An isoleucine on a strand lies at the heart of this site on UPF0179 protein DRN81_01025, flanked by loops and charged side chains. The binder is a helical miniprotein of 64 residues. All structures here are computed, and every effect is judged from a model of the interface, never measured.

Target sequence: MKTLVSAELTKVGEKFIHAGMANVCKKCRLKKVCMGNLKIGRIYKIVKIYDKIFPCEIYGSVKLAEVEPAPLLIAYPSSKVISNALMTYSQIPCDISDCEYFGYCGKVRGLKEGDKFKIVKVAIEKIRCRKGYDLKLLEVQPIV

Starting binder: ASKNPILRKLFRKFIEKFNFEGLKEYAKEVEENFTLRKLREFFSLFGRGAQRAFERFVRKELRA

Structure prediction before any mutation:
Amino acid sequence: MKTLVSAELTKVGEKFIHAGMANVCKKCRLKKVCMGNLKIGRIYKIVKIYDKIFPCEIYGSVKLAEVEPAPLLIAYPSSKVISNALMTYSQIPCDISDCEYFGYCGKVRGLKEGDKFKIVKVAIEKIRCRKGYDLKLLEVQPIV
Amino acid sequence: ASKNPILRKLFRKFIEKFNFEGLKEYAKEVEENFTLRKLREFFSLFGRGAQRAFERFVRKELRA
């Protein structure tokens, strides 16, 4: 999918969270190309950058780029894991913020409730969970 | 934090001026425990272009 990225310091392979629209973007004629294909709060990886440069009030200049949803690590219930299936993300109810897996479990970045994904691999077959959930740590590929 | 109140104020001004739909909760976390490390972590989430945009904003503010 296409978007616009900062022309400076941006490389193929870089991951970023899509921040959505800024105030100045409301009147920008490139708004649809920049924002229209991406969802706020999801993580994308740059796979191609084109050479043509466009002005931007925020970044100074931007380039057209191709991006795809970035792979992520998430904690996920073992009972819901289905190999080779399209799965649906549901947030694990946990507010234990000092848990070593909290960023993969109670505060996941890059996925929202109802997002679809496929499993790339099982990174950890069973993680320690202070609430007693039976969880795997998965590397997943979000699907648009 | 109290270690760099000028930079914290400039960061708040940057966030308020551009008002990105998706940055507010992340920016709040940085403002509550402001350190250079937290600021770098914030910009690493949103790409190196975002860090450059903040640096450009800071240069403009300090000139004015």

The starting binder lays Tyr26, Leu45 and Phe46 on that isoleucine, the target's Ile17, and Phe18, Phe20 and Ala53 on the target's Ile58. Binder Arg52 and Arg56 form salt bridges with target Glu8. Edits always refer to the binder, and each variant builds on the running best.

What does P5A+F18Y+G22K do to the starting design?

Prediction: It binds about as tightly, so the start remains the running best. Tyr18 keeps its backbone hydrogen bond to target Asn23 and adds packing on Val24. Lys22 reaches target Ile40 but sits near the like charge of Lys112, so gains and costs may cancel. Position 5 makes no steady contact.

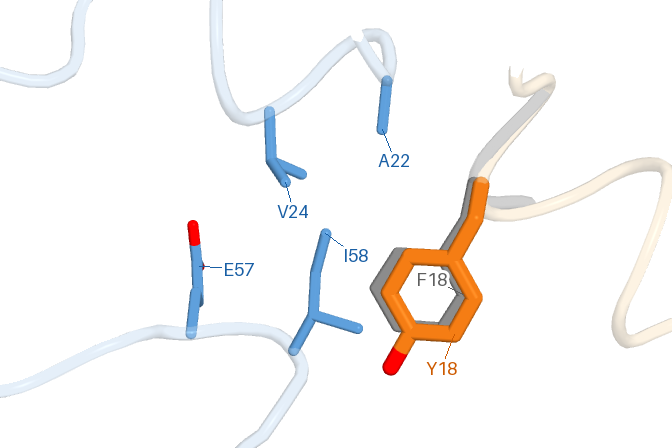
F18Y beside target Val24 and Ile58, with the old side chain gray, the new one orange and target residues blue. In every panel, a dashed line is a polar contact in that particular model; the text counts only contacts that most of the models share.

How does F18M+E21L+R52V fare?

Prediction: Binding is essentially unchanged, and the edits are dropped. Met18 loses packing on target Ile58, Leu21 gives up hydrogen bonds to Met21, and Val52 trades the Glu8 salt bridge for packing. New packing by binder Arg48 and Arg56 may compensate.

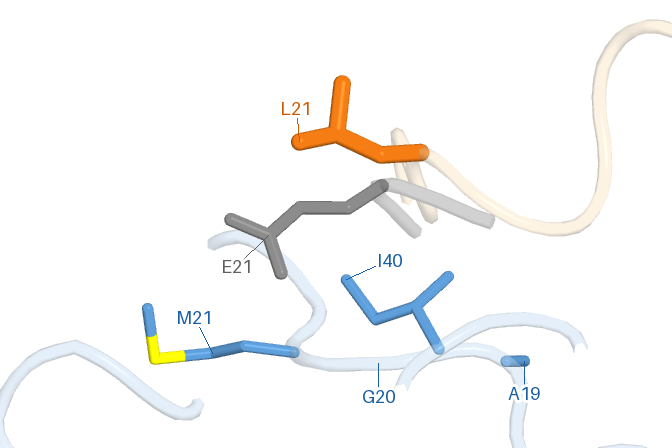
E21L beside target Met21 and Ile40.

What follows from E16S+R48E+G49A?

Prediction: The variant binds more weakly, and the model cannot place it with confidence. Arg48's backbone had hydrogen-bonded to target Glu14, so a glutamate here might be repelled. The other two positions only grazed the target, and the cause stays uncertain.

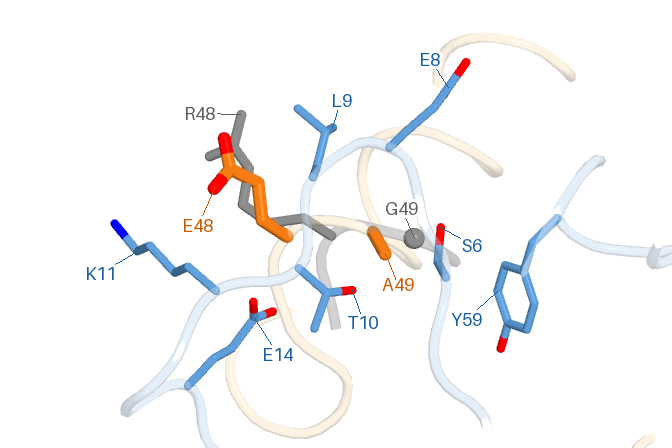
R48E+G49A near target Glu8, Glu14 and Tyr59.

What about E21P, in the binder's second helix?

Prediction: It binds more tightly and becomes the running best. Proline gives up glutamate's hydrogen bonds to target Met21 and packs against Gly20 and Met21. Its rigid ring suits the start of a helix and may hold this turn against the target loop.

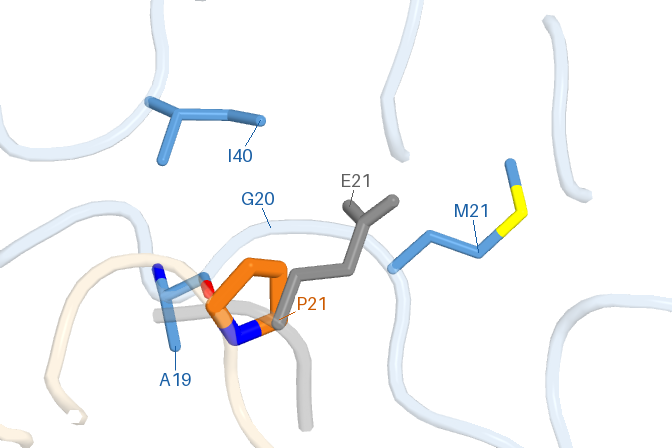
E21P beside target Gly20 and Met21.

Where does K9E+P21E+L23A lead?

Prediction: Binding weakens. Glu21 regains a backbone hydrogen bond to target Met21, while Ala23 loses leucine's packing on Ile17 and Ala19. Position 9 stays clear of the target. Undoing the proline is a likely cause, since that exchange has been tested alone.

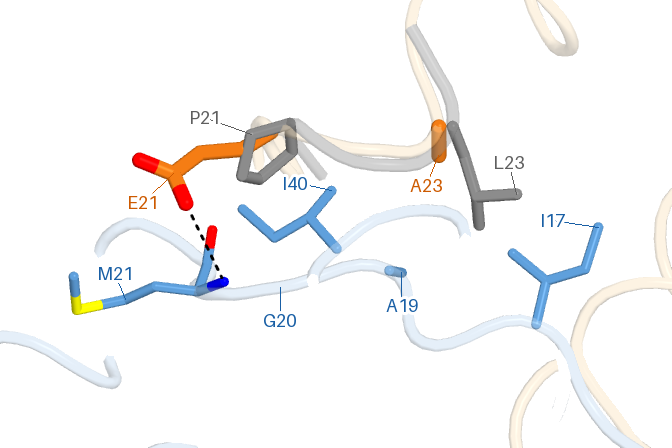
P21E+L23A near target Ile17, Ala19 and Met21.

How does N4I+F18Y+N19G compare?

Prediction: This variant binds more weakly. Tyr18 keeps phenylalanine's contacts and adds target Ala22, while positions 4 and 19 offer little contact either way. The contacts give no clear explanation, though glycine may loosen the binder's loop.

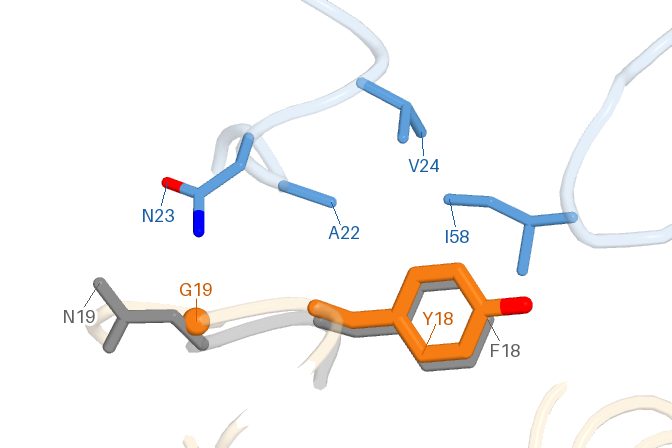
F18Y+N19G near target Ala22, Asn23 and Val24.

What happens with K17S+P21V+L45I?

Prediction: Binding is far weaker, with no reliable placement on the target. Leu45 had packed on target Ile17, Ile43 and Arg109 and made a backbone hydrogen bond to Ile17. Isoleucine branches close to the backbone and may disturb that fit, but the proline is lost too.

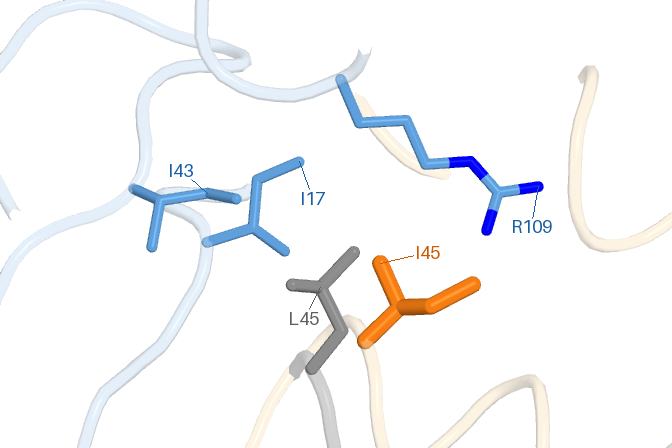
L45I beside target Ile17, Ile43 and Arg109.

What is the effect of F20V+G49I+R52N?

Prediction: It binds much more weakly, and its position is uncertain. Valine probably cannot span target Ala19, Ala22 and Ile58 as Phe20 did. Asn52 cannot form the Glu8 salt bridge, and Ile49 adds bulk near Tyr59. Any of these could contribute.

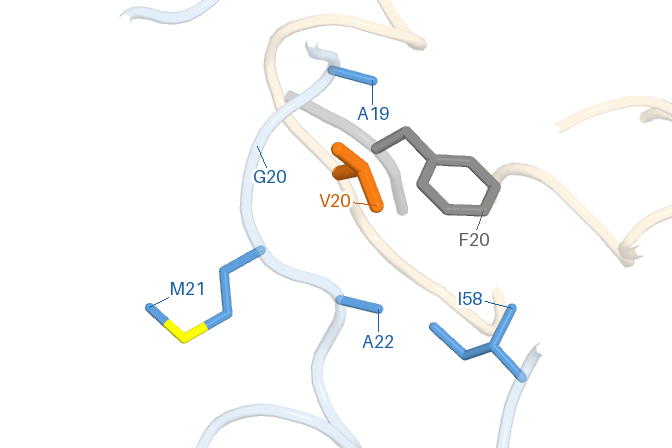
F20V near target Ala19, Ala22 and Ile58.

How about G47I, in the loop before the binder's last helix?

Prediction: The variant binds more weakly. Glycine merely brushed target Phe16, whereas isoleucine packs on Val5, Thr10, Glu14, Phe16 and Tyr59. Yet binder Leu23 leaves Ile17, and Leu45 leaves Ile43. The turn may need glycine's flexibility, so extra contact need not help.

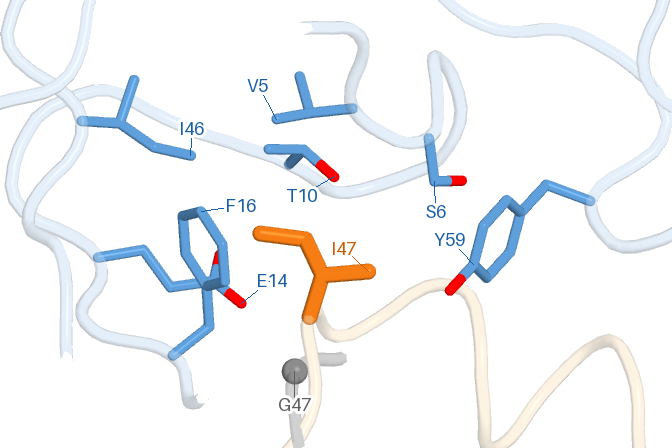
G47I among target Val5, Thr10, Phe16 and Tyr59.

What comes of E16N+R52K+A53L?

Prediction: Binding weakens greatly. Lys52 stays positive but loses the salt bridge to target Glu8, and Asn16 makes no steady contact. Leu53 packs on Ile58 as alanine did, but binder Phe18 leaves both Ile58 and Val24, perhaps crowded out.

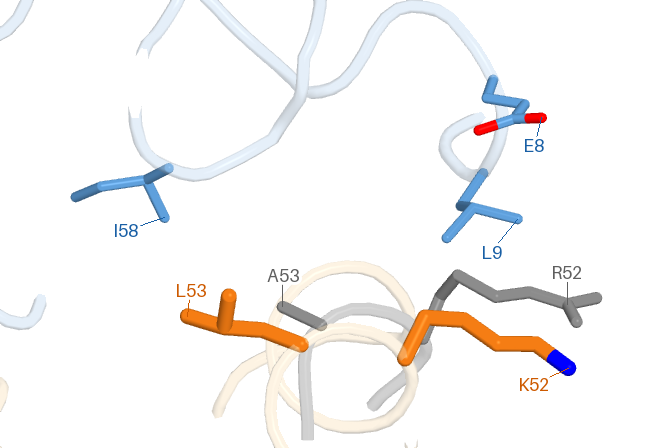
R52K+A53L near target Glu8, Leu9 and Ile58.

How does K3R+F18Y+A50L perform?

Prediction: It binds more tightly, and all three edits enter the running best. Leu50 packs on target Tyr59, which alanine scarcely reached. Tyr18 keeps the same partners, and Arg3 has none. Covering the aromatic ring with leucine is a plausible gain, though it is not tested alone.

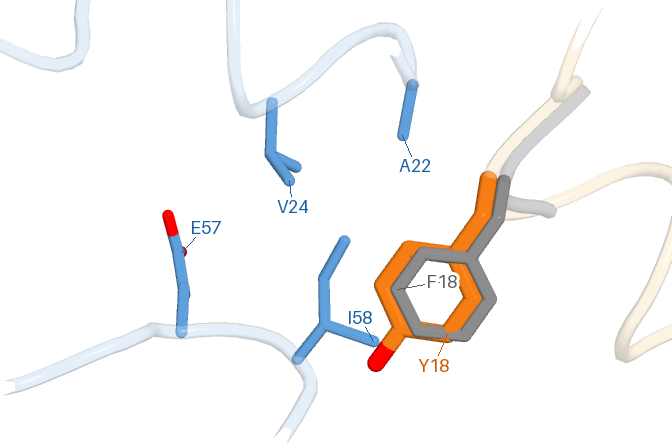
F18Y beside target Ala22, Val24 and Ile58.

What does P5A+L23A+L36E bring?

Prediction: Binding tightens, making this the running best. Ala23 gives up most of leucine's contact with target Ala19, binder Tyr18 gains Ala22, and positions 5 and 36 lie off the interface. The contacts hardly explain the gain, which may arise within the binder's fold.

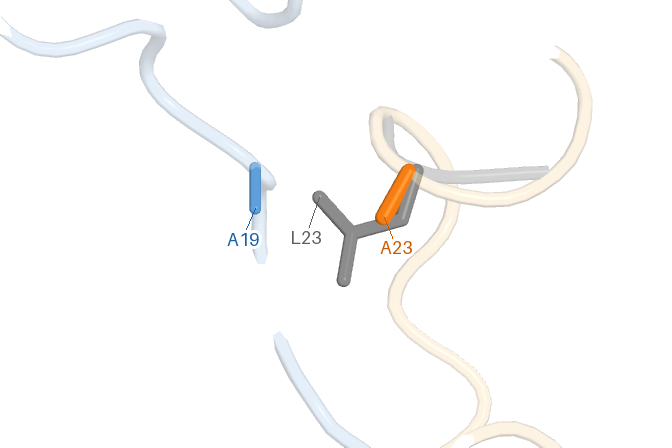
L23A beside target Ala19.

What results from L45V+F46I+G49Y?

Prediction: The variant binds far more weakly. The backbone hydrogen bond to target Ile17 shifts from position 45 to 46, and Ile46 loses phenylalanine's packing on Ala19. Tyr49 reaches Ser6, Phe16 and Tyr59, but binder Arg56 loses its bonds to Glu8 and Tyr59, suggesting a displaced helix.

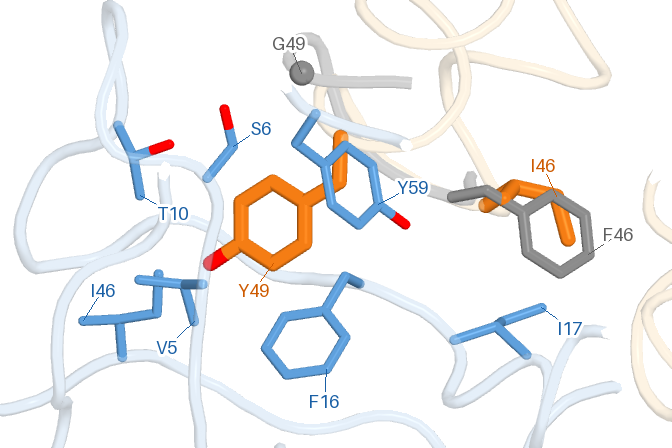
G49Y+F46I near target Ser6, Phe16, Ile17 and Tyr59.

How does Y26F+L45M+R52Q turn out?

Prediction: It binds more weakly. Met45 preserves leucine's contacts, but Phe26 slips off target Ile17, and neither Gln52 nor Arg56 forms a salt bridge with Glu8. Both losses may matter.

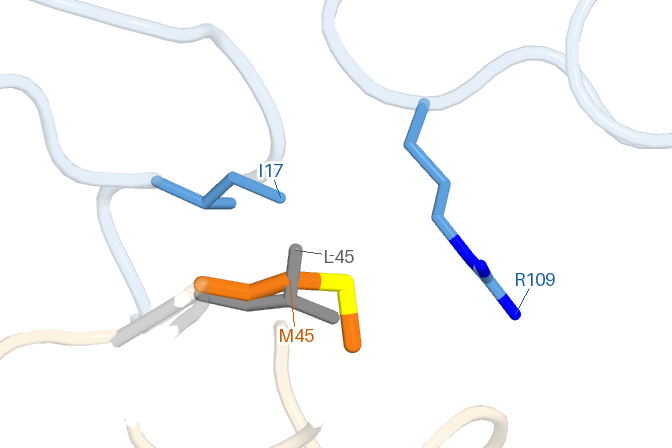
L45M beside target Ile17 and Arg109.

What about F46V+R52D+A53L?

Prediction: Binding is much weaker. Val46 only skims target Ile17, and Asp52 puts a negative charge where arginine paired with Glu8. With leucine at 53, the binder's ring at 18 again leaves Ile58 and Val24, strengthening the suspicion of crowding.

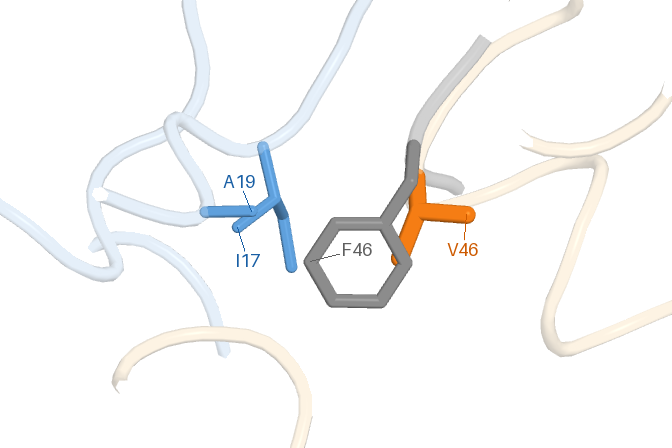
F46V near target Ile17 and Ala19.

What does N19G+G22L+K28R do?

Prediction: It binds far more weakly. Leu22 keeps the backbone hydrogen bond to target Ala19 and adds packing on Ile17 and Ala19, but binder Tyr18 loses its bond to Asn23. Arg28 has no steady partner. Lysine at 22 was tolerated in an earlier combination, so leucine's shape or a looser Gly19 loop seems likelier than size alone.

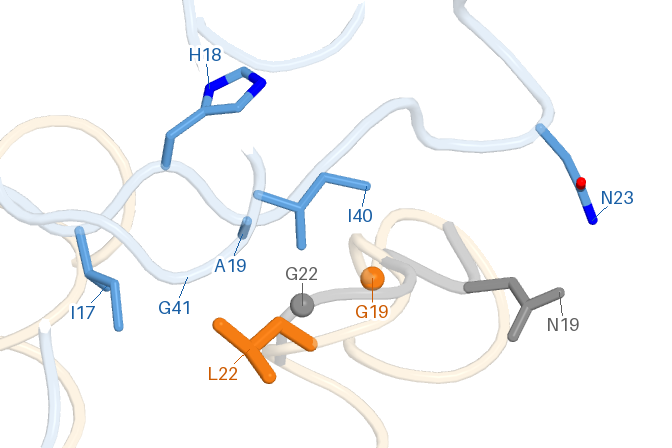
G22L+N19G near target Ile17, Ala19 and Asn23.

Where does Y18F+F46Y+R48Q land?

Prediction: This variant binds more weakly. Both rings keep their partners, while Gln48 swaps packing on target Leu9 for a backbone hydrogen bond to Glu14. Binder Tyr26 leaves Ile17, perhaps because the new hydroxyl at 46 suits that nonpolar patch poorly.

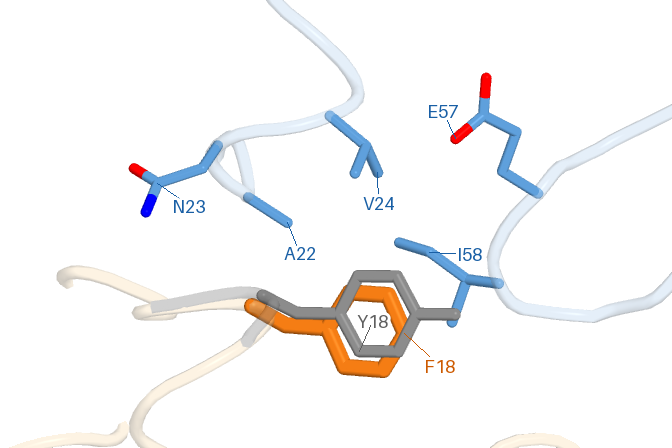
Y18F beside target Ala22, Val24 and Ile58.

And how does F20Y+A23G+Y26F fare?

Prediction: Binding falls sharply. Tyr20 keeps phenylalanine's partners, Gly23 still grazes target Ala19, and Phe26 again loses Ile17. These modest changes do not explain so large a drop. Burying a hydroxyl or placing glycine in a helix may contribute.

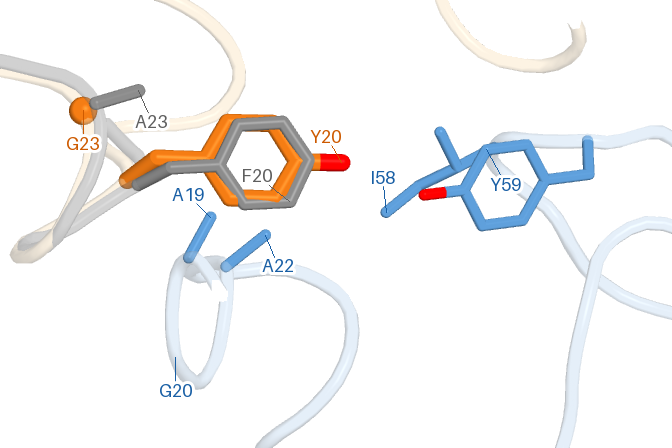
F20Y+A23G near target Ala19, Ala22 and Ile58.

The best design overall carries K3R+P5A+F18Y+E21P+L23A+L36E+A50L. It is predicted to bind far more tightly than the start, with a confidently modelled interface.

Final binder: ASRNAILRKLFRKFIEKYNFPGAKEYAKEVEENFTERKLREFFSLFGRGLQRAFERFVRKELRA

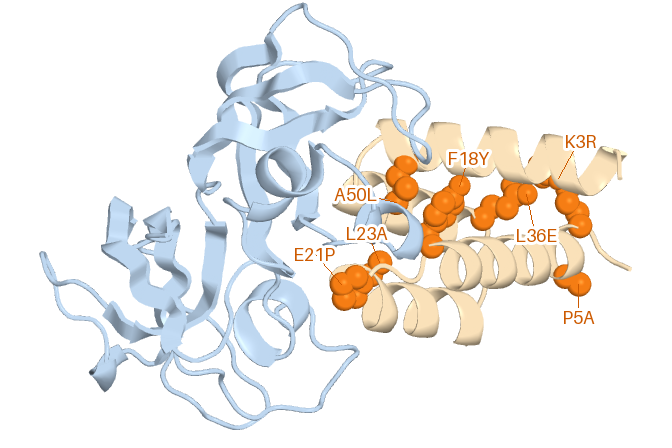
The final complex, with the target pale blue, the binder pale orange and side chains that differ from the start as orange spheres.

The predictions favor a binder that covers the target's nonpolar patches while keeping backbone hydrogen bonds to its Ile17, Ala19 and Asn23, made by binder positions 45, 22 and 18. Around target Ile17 they favor Tyr26, Leu45 and Phe46. Around target Ile58 they favor aromatic rings at 18 and 20 and a small Ala53, with Leu50 on neighboring Tyr59. Proline at 21, against the target's Gly20 loop, is the only gain traced to a single edit.

At the rim, the favored design pairs Arg52 and Arg56 with target Glu8 and Glu29 with target Lys107, although valine at 52 was tolerated in one combination. The predictions argue against isoleucine in place of Gly47. Less certainly, since these edits came in groups, they argue against bulk at 49 or 53, valine or isoleucine at 45 or 46, glycine at 19, and acidic side chains at 48 or 52.